# A minibinder at the surface of a cupin barrel

The starting design is a 67-residue minibinder that lays its third strand along a strand of the target, rests its helix alongside, and tucks its C-terminus among aromatic side chains. The target is a Cupin 2 conserved barrel domain-containing protein from Actinomycetota.

Target sequence: MSTFTRDNTELAVDVPGAGQQHRAEAGGMTIALERWNAGLDTAEWFADLPGGACQEPHWGYCLKGRVTMRYADGGTEEITAGQAYYIRPGHNAHLVEDTEFVEFTLADRTPGINTVELESAGQR

Starting design: QLLANYDFDFDVRRDPDSVTLTMLARRRASGKVILRATFTAPRAEADLDDLAARAIDRFKDFLRNTM

Backbone model:
């Protein structure tokens, strides 16, 4: 399969009241079709990760809406419909509008190569 | 150790031809559900330990591959 829609991909993520992600894997990438409702803030999802943030970089294209990115280093960026984007590690997101995007993340290829280490930070 | 910050509730439904496991992942500090995941296997091939392991793996992927 070389083309992906919500109808031909797996519903991988379902966050009640917030939205959904459909997912496929191809060519060394996880390909995610995401729809999220206005009001979503990811802080609760990532609160217990290092820096309270997702540490995985993402690439994508925003199809609809607007996302405000917050970074652990204090920076912010805005992604709007019609923009391709790169989201660097250490991020959270906030949505003031219903938003749709396609997002790409590097898939693990072998153990230990693309492993995201969830840091224990000396606490555990 | 990261997983110690979350509670996972599993529900199993048995239908004539299938077994479905539903996981709710809840952040322990807040009590809020942050992920619902559902997995179905043919009844003849159903292995609840495998389905639960797949659900936990999905939760780890959710934290990595979403947003």
């Amino acid at each position: 399969m070389s083309t992906f829609t919500r109808d031909n991909t797996e519903l991988a993520v379902d966050v009640p009241g917030a939205g959904q992600q459909h997912r496929a894997e191809a060519g060394g990438m996880t390909i995610a079709l995401e729809r999220w409702n206005a009001g979503l803030d990811t802080a609760e999802w990532f609160a217990d990760l290092p820096g309270g943030a997702c540490q995985e970089p993402h690439w994508g294209y925003c199809l609809k809406g607007r996302v405000t990115m917050r970074y652990a280093d204090g920076g912010t960026e805005e992604i709007t419909a019609g923009q391709a984007y790169y989201i660097r590690p250490g991020h959270n997101a906030h949505l003031v509008e219903d938003t749709e995007f396609v997002e790409f993340t590097l898939a693990d290829r072998t153990p230990g190569i693309n492993t995201v280490e969830l840091e224990s930070a000396g606490q555990r | 150790q990261l997983l110690a910050n979350y509670d996972f509730d599993f529900d199993v439904r048995r239908d004539p031809d299938s077994v479905t496991l539903t996981m709710l992942a809840r952040r322990r500090a807040s009590g809020k559900v942050i992920l619902r995941a559902t997995f179905t296997a043919p009844r003849a091939e159903a292995d609840l330990d495998d389905l639960a392991a797949r659900a936990i793996d999905r939760f780890k992927d959710f934290l990595r591959n979403t947003m």

All structures here are modelled, and every effect on binding is a prediction, not a measurement. Each variant is made from, and compared with, the current lead, the best design so far. Substitutions are always in the binder.

## The helix and the third strand

Q: What follows from L to F at position 35, in the third strand, with F to V at position 62, in the helix?

A: Computed binding goes down. Both original residues touch target V13, and binder F62 also meets target V15 and W45. The variant cannot be placed reliably, so its contacts offer no explanation.

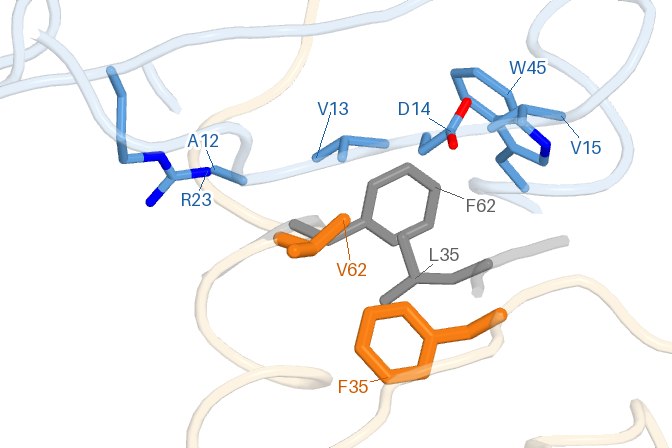
L to F at position 35 and F to V at position 62 (old side chains gray, new orange), near target V13, V15 and W45 (blue). Each close-up shows one of several predicted models, with close polar atoms joined by dashes; some don't hold up in repeat predictions, and the text doesn't count them.

Q: How about S to T at loop position 30, with N to F at helix position 65?

A: The modelled interface improves greatly, making this the current lead. Threonine keeps the hydrogen bond to target E44 and adds packing. Phenylalanine retains contacts with target Q21, T30 and T105 and gains target R23. Aromatic rings stack well against arginine, though either substitution could drive the gain.

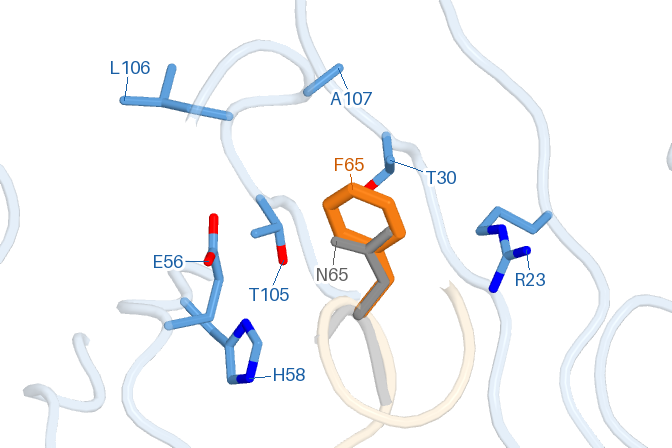
N to F at position 65, near target R23, T30 and T105.

Q: Does I to L at position 34, in the third strand, matter?

A: It is predicted to be helpful and is carried forward. Isoleucine touches target W45, while leucine also reaches target E44. Moving the branch farther from the backbone probably improves the fit.

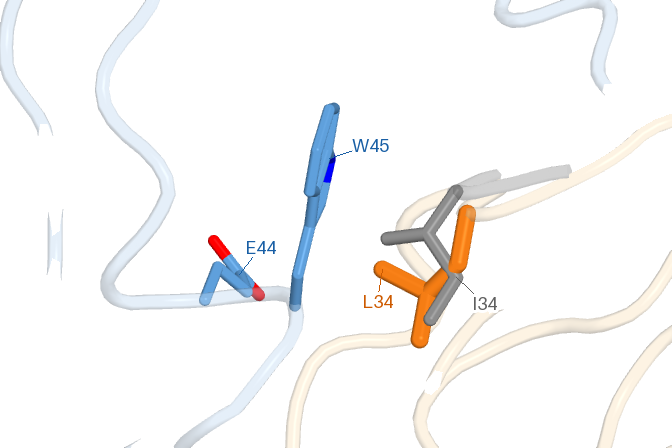
I to L at position 34, beside target E44 and W45.

Q: What about K to R at loop position 32, with F to N at position 65?

A: This underperforms badly in silico. Arginine turns packing against target E44 into a salt bridge, but asparagine gives up the ring's packing against target R23, T30 and T105, and the binder shifts. Losing the ring plausibly outweighs the new charge pair.

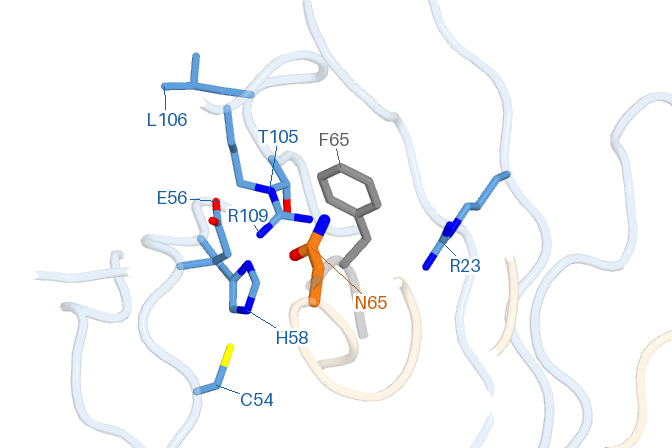
F to N at position 65, near target R23, E56 and T105.

## The C-terminal end and its surroundings

Q: What happens with D to E at helix position 61 and M to S at terminal position 67?

A: Computed binding goes down sharply. Glutamate preserves the salt bridge to target R23. Serine touches target H58, H91 and E103 but loses methionine's packing among target W36, T42, W45 and F101, and the binder moves. An underfilled pocket is the likely cause.

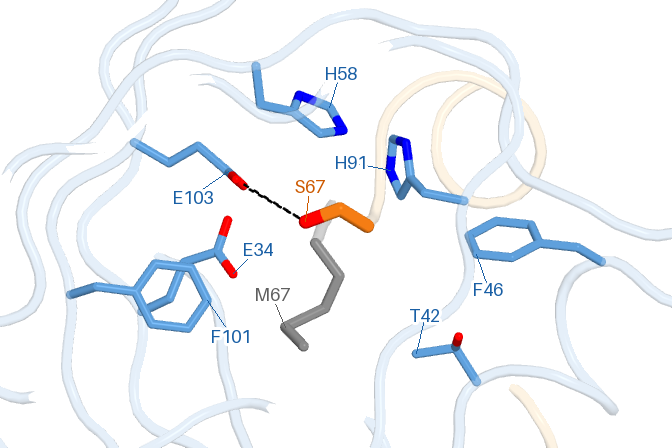
M to S at position 67, near target H58, H91 and E103.

Q: And T to S at position 66, with M to L at position 67?

A: The predicted effect is negative. Leucine keeps much of methionine's packing but loses the backbone hydrogen bond to target E34. Serine trades contact with target W36 and W45 for a hydrogen bond to target Q21. Either loss could matter.

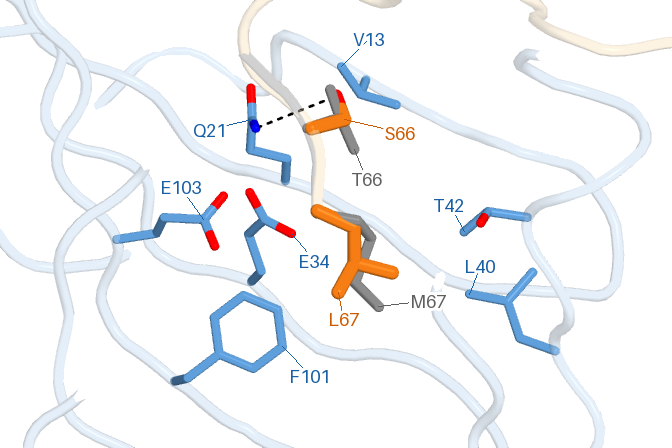
T to S at position 66 and M to L at position 67, near target Q21, E34 and F101.

Q: How does R to Y at strand position 36 fare with R to H at helix position 64?

A: The modelled interface deteriorates severely. Binder R36 holds target D14 through backbone pairing and a salt bridge, whereas tyrosine only grazes it. Histidine replaces the salt bridge to target E56 with a hydrogen bond. These acidic sites seem to prefer positive partners.

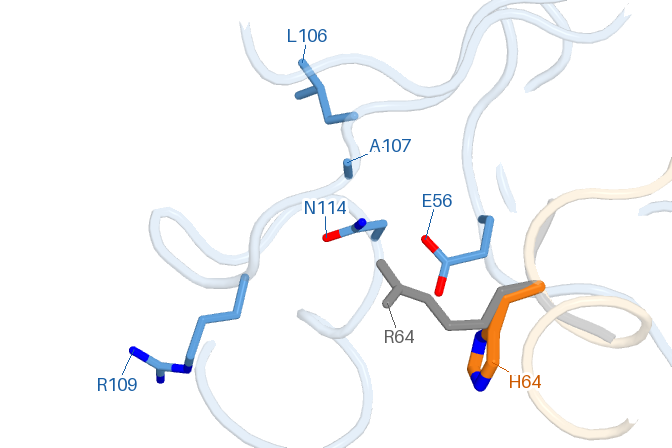
R to H at position 64, near target E56 and L106.

Q: What does M to T at position 67 do alone?

A: It is predicted to be very harmful. Methionine packs into the target's aromatic pocket while its backbone bonds to target E34, H91 and E103. Threonine merely brushes the site, suggesting that a long nonpolar side chain also helps seat the terminal backbone.

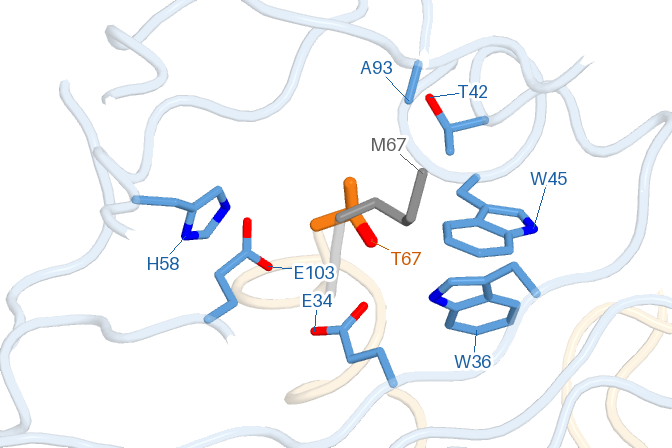
M to T at position 67, near target E34, W36 and E103.

## The charged rim and neighbouring strands

Q: What comes of Y to H at position 6, in the first strand, with L to D at position 34?

A: Computed binding goes down steeply. Position 6 makes little contact either way. Aspartate still touches target W45 but brings negative charge beside target E44, which loses contact with binder T30. Repulsion is a reasonable explanation.

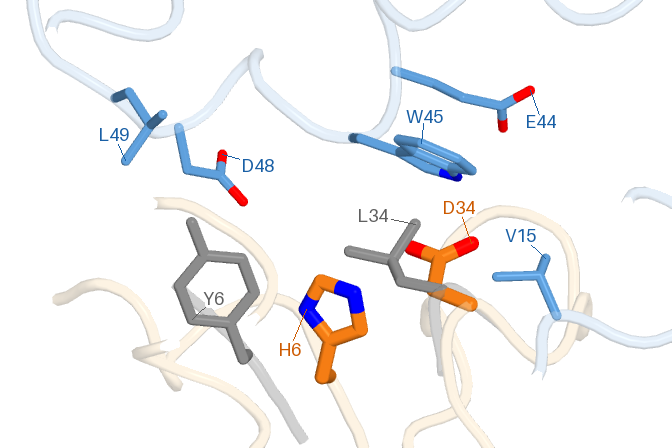
Y to H at position 6 and L to D at position 34, near target E44, W45 and D48.

Q: What about R to K at both positions 36 and 64?

A: The variant underperforms in silico. Binder K36 keeps backbone pairing with target D14 but loses the salt bridge, while binder K64 switches its bridge from target E56 to D108. Charge is conserved, so arginine's reach and shape probably matter at one or both sites.

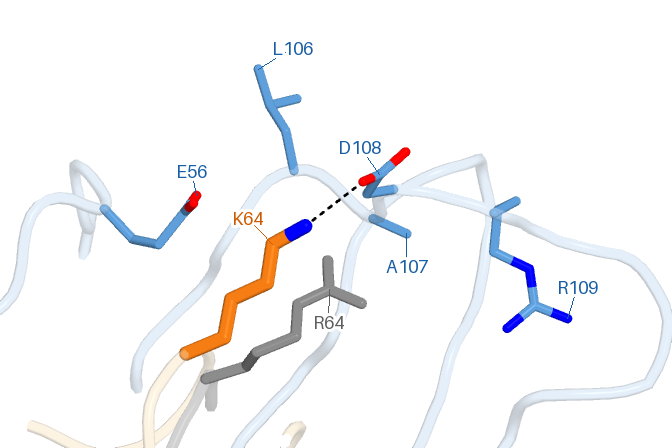
R to K at position 64, near target E56 and D108.

Q: How does N to R at loop position 5 combine with D to W at position 61?

A: The predicted effect is strongly negative. Arginine adds a salt bridge to target D48, while tryptophan abandons the bridge to target R23 and leans against target R109. Binder L34 also loses target W45, so the disturbance appears to spread.

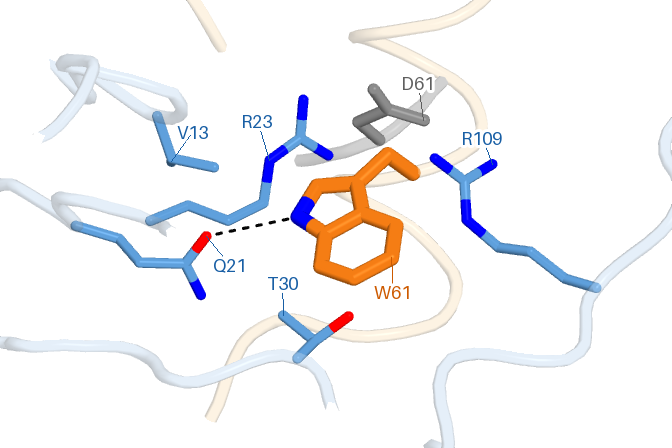
D to W at position 61, near target R23 and R109.

Q: What follows from K to V at position 32 with L to I at position 35?

A: Computed binding goes up, and this becomes the current lead. Valine touches target E44 as lysine does, and isoleucine only skims target V13, where leucine packs. These local contacts explain little. The benefit may lie elsewhere, as binder D61 and F65 now engage target R109, and binder R27 reaches target A47.

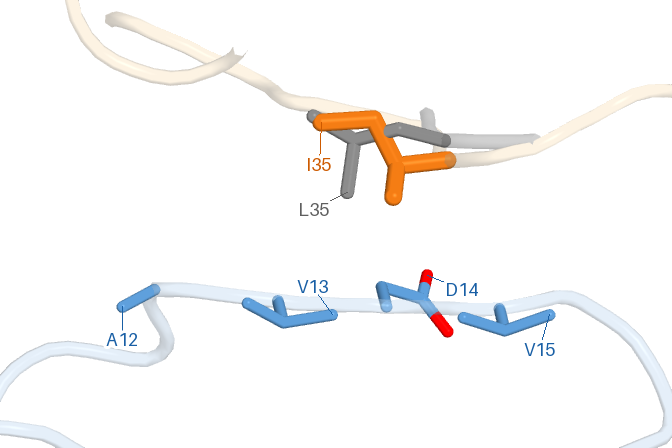
L to I at position 35, beside target V13, D14 and V15.

Q: And I to F at position 35, with F to N at position 65?

A: The modelled interface deteriorates markedly. Binder F35 gains packing against target V13, but asparagine exchanges the ring's broad contact, including target R23, A107 and R109, for contacts with target E56 and T105. This again suggests the ring at 65 matters, although no variant isolates it.

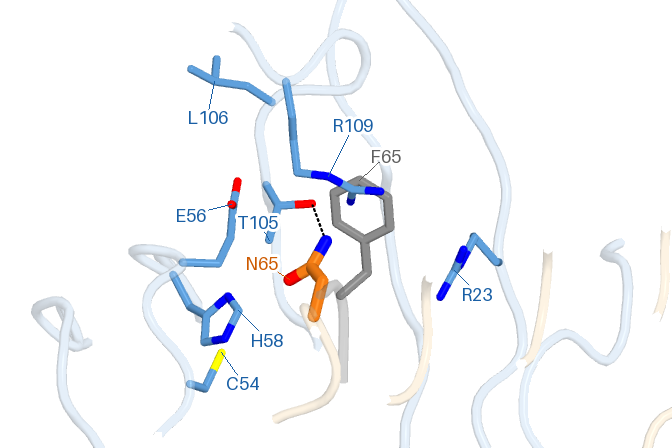
F to N at position 65, near target R23, T105 and R109.

Q: What of R to K at position 27, in the second strand, with L to Y at position 34?

A: The pair is predicted to be very harmful. Lysine keeps the salt bridge to target D48 but not to E44. Tyrosine retains leucine's contacts and bonds to the backbone of target E44, yet binder T30 loses its hydrogen bond to that residue. The network there probably loosens overall.

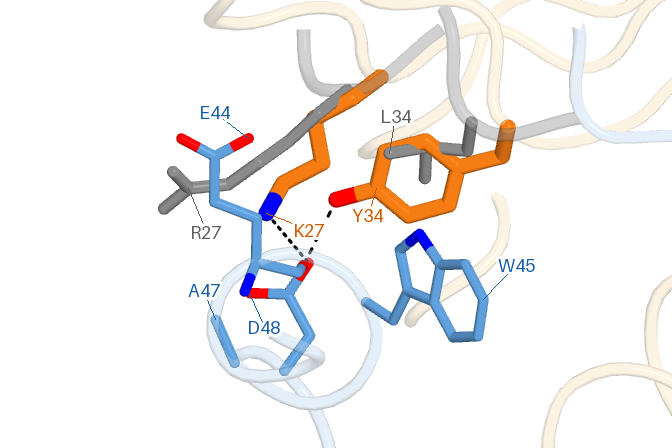
R to K at position 27 and L to Y at position 34, near target E44, W45 and D48.

## The helix face and the region around target W45

Q: What does R to Y at helix position 58 do?

A: Computed binding goes far down. Tyrosine still lies against target A12 but cannot reproduce arginine's salt bridge to target E10, which is the likeliest cost.

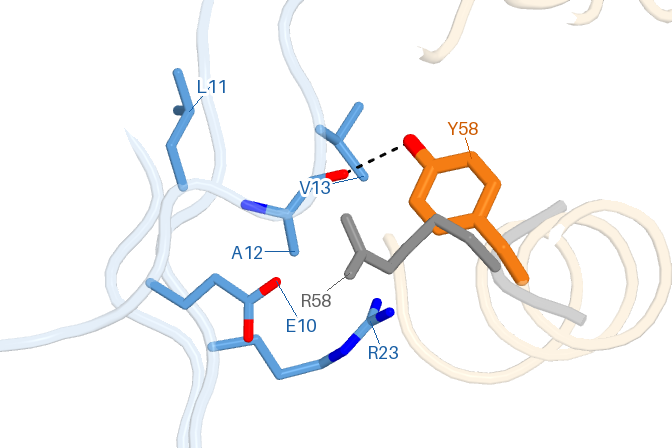
R to Y at position 58, near target E10 and A12.

Q: How does the helix take D to P at position 61 with L to F at position 63?

A: This underperforms heavily in silico. Proline forfeits the salt bridges to target R23 and R109 and may strain the helix. Phenylalanine meets target L118, where leucine meets target L49. Their effects cannot be separated.

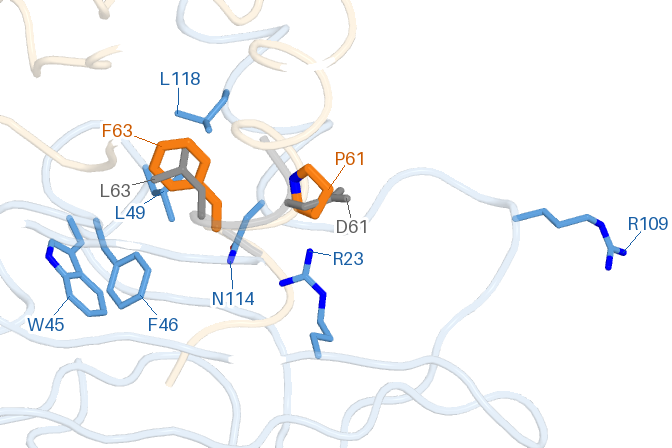
D to P at position 61 and L to F at position 63, near target R23, L49 and L118.

Q: What about L to W at position 34 alone?

A: The predicted effect is large and negative. Tryptophan loses leucine's packing against target E44 and W45 and only brushes target D14, V15 and P16. It is probably too bulky for leucine's place.

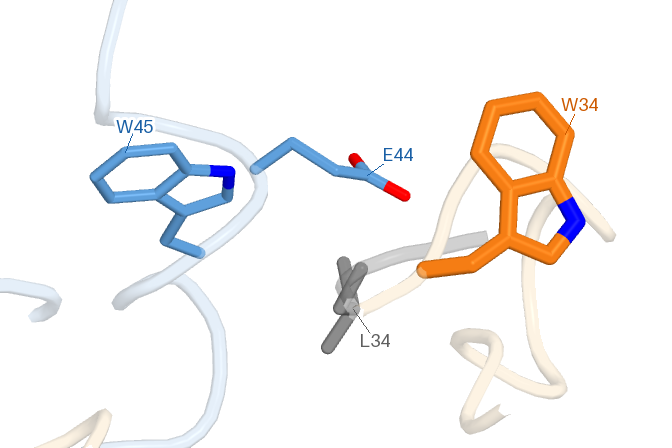
L to W at position 34, with target E44 and W45.

Q: What happens with R to L at position 27 and M to I at position 67?

A: The modelled interface deteriorates greatly. Leucine touches target E44 but cannot form arginine's salt bridges to target E44 and D48. Isoleucine keeps the terminal hydrogen bonds but loses target A93, L95 and F101. Lost charge and shorter reach may both contribute.

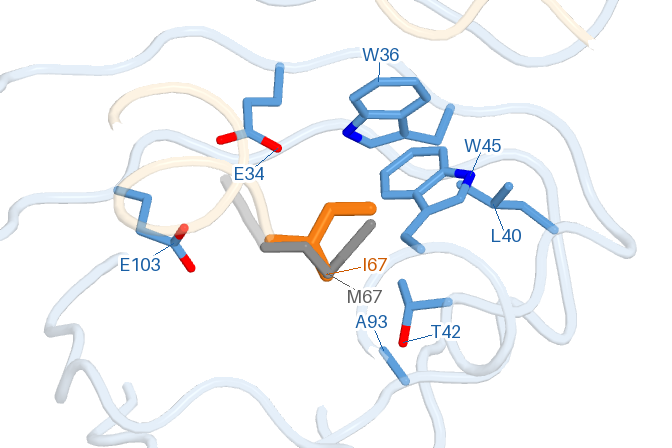
M to I at position 67, near target W36, W45 and A93.

## The whole interface

The best design far outperforms the start in silico. It carries S to T at position 30, K to V at position 32, I to L at position 34, L to I at position 35, and N to F at position 65.

Final design: QLLANYDFDFDVRRDPDSVTLTMLARRRATGVVLIRATFTAPRAEADLDDLAARAIDRFKDFLRFTM

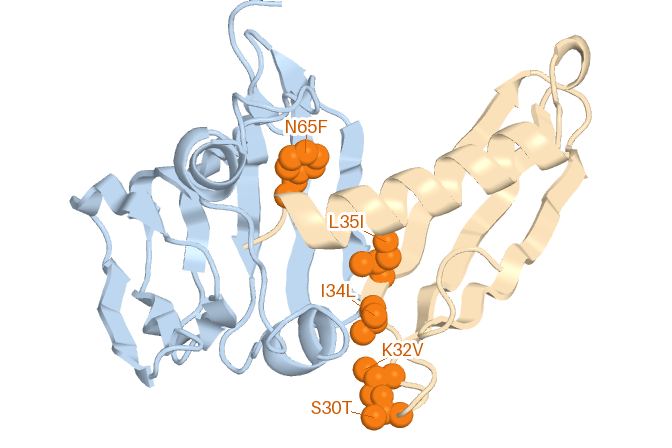
The final complex, with the target pale blue, the binder pale orange and the substituted side chains as orange spheres.

The predictions favor nonpolar side chains of particular shapes: methionine at 67 in the pocket lined by target W36 and F101, leucine at 34 against target E44 and W45, and probably phenylalanine at 65 beside target R23. Threonine at 30, valine at 32 and isoleucine at 35 are supported only in combinations.

Around that packing, they favor complementary charges: arginine at 58 for target E10 and, on evidence from paired substitutions, arginines at 27, 36 and 64 for target E44, D14 and E56, with aspartate at 61 for target R23 and R109. They argue against shortening the terminal side chain, placing an acid or a bulky ring at 34, and giving up these salt bridges, even when a new contact appears elsewhere.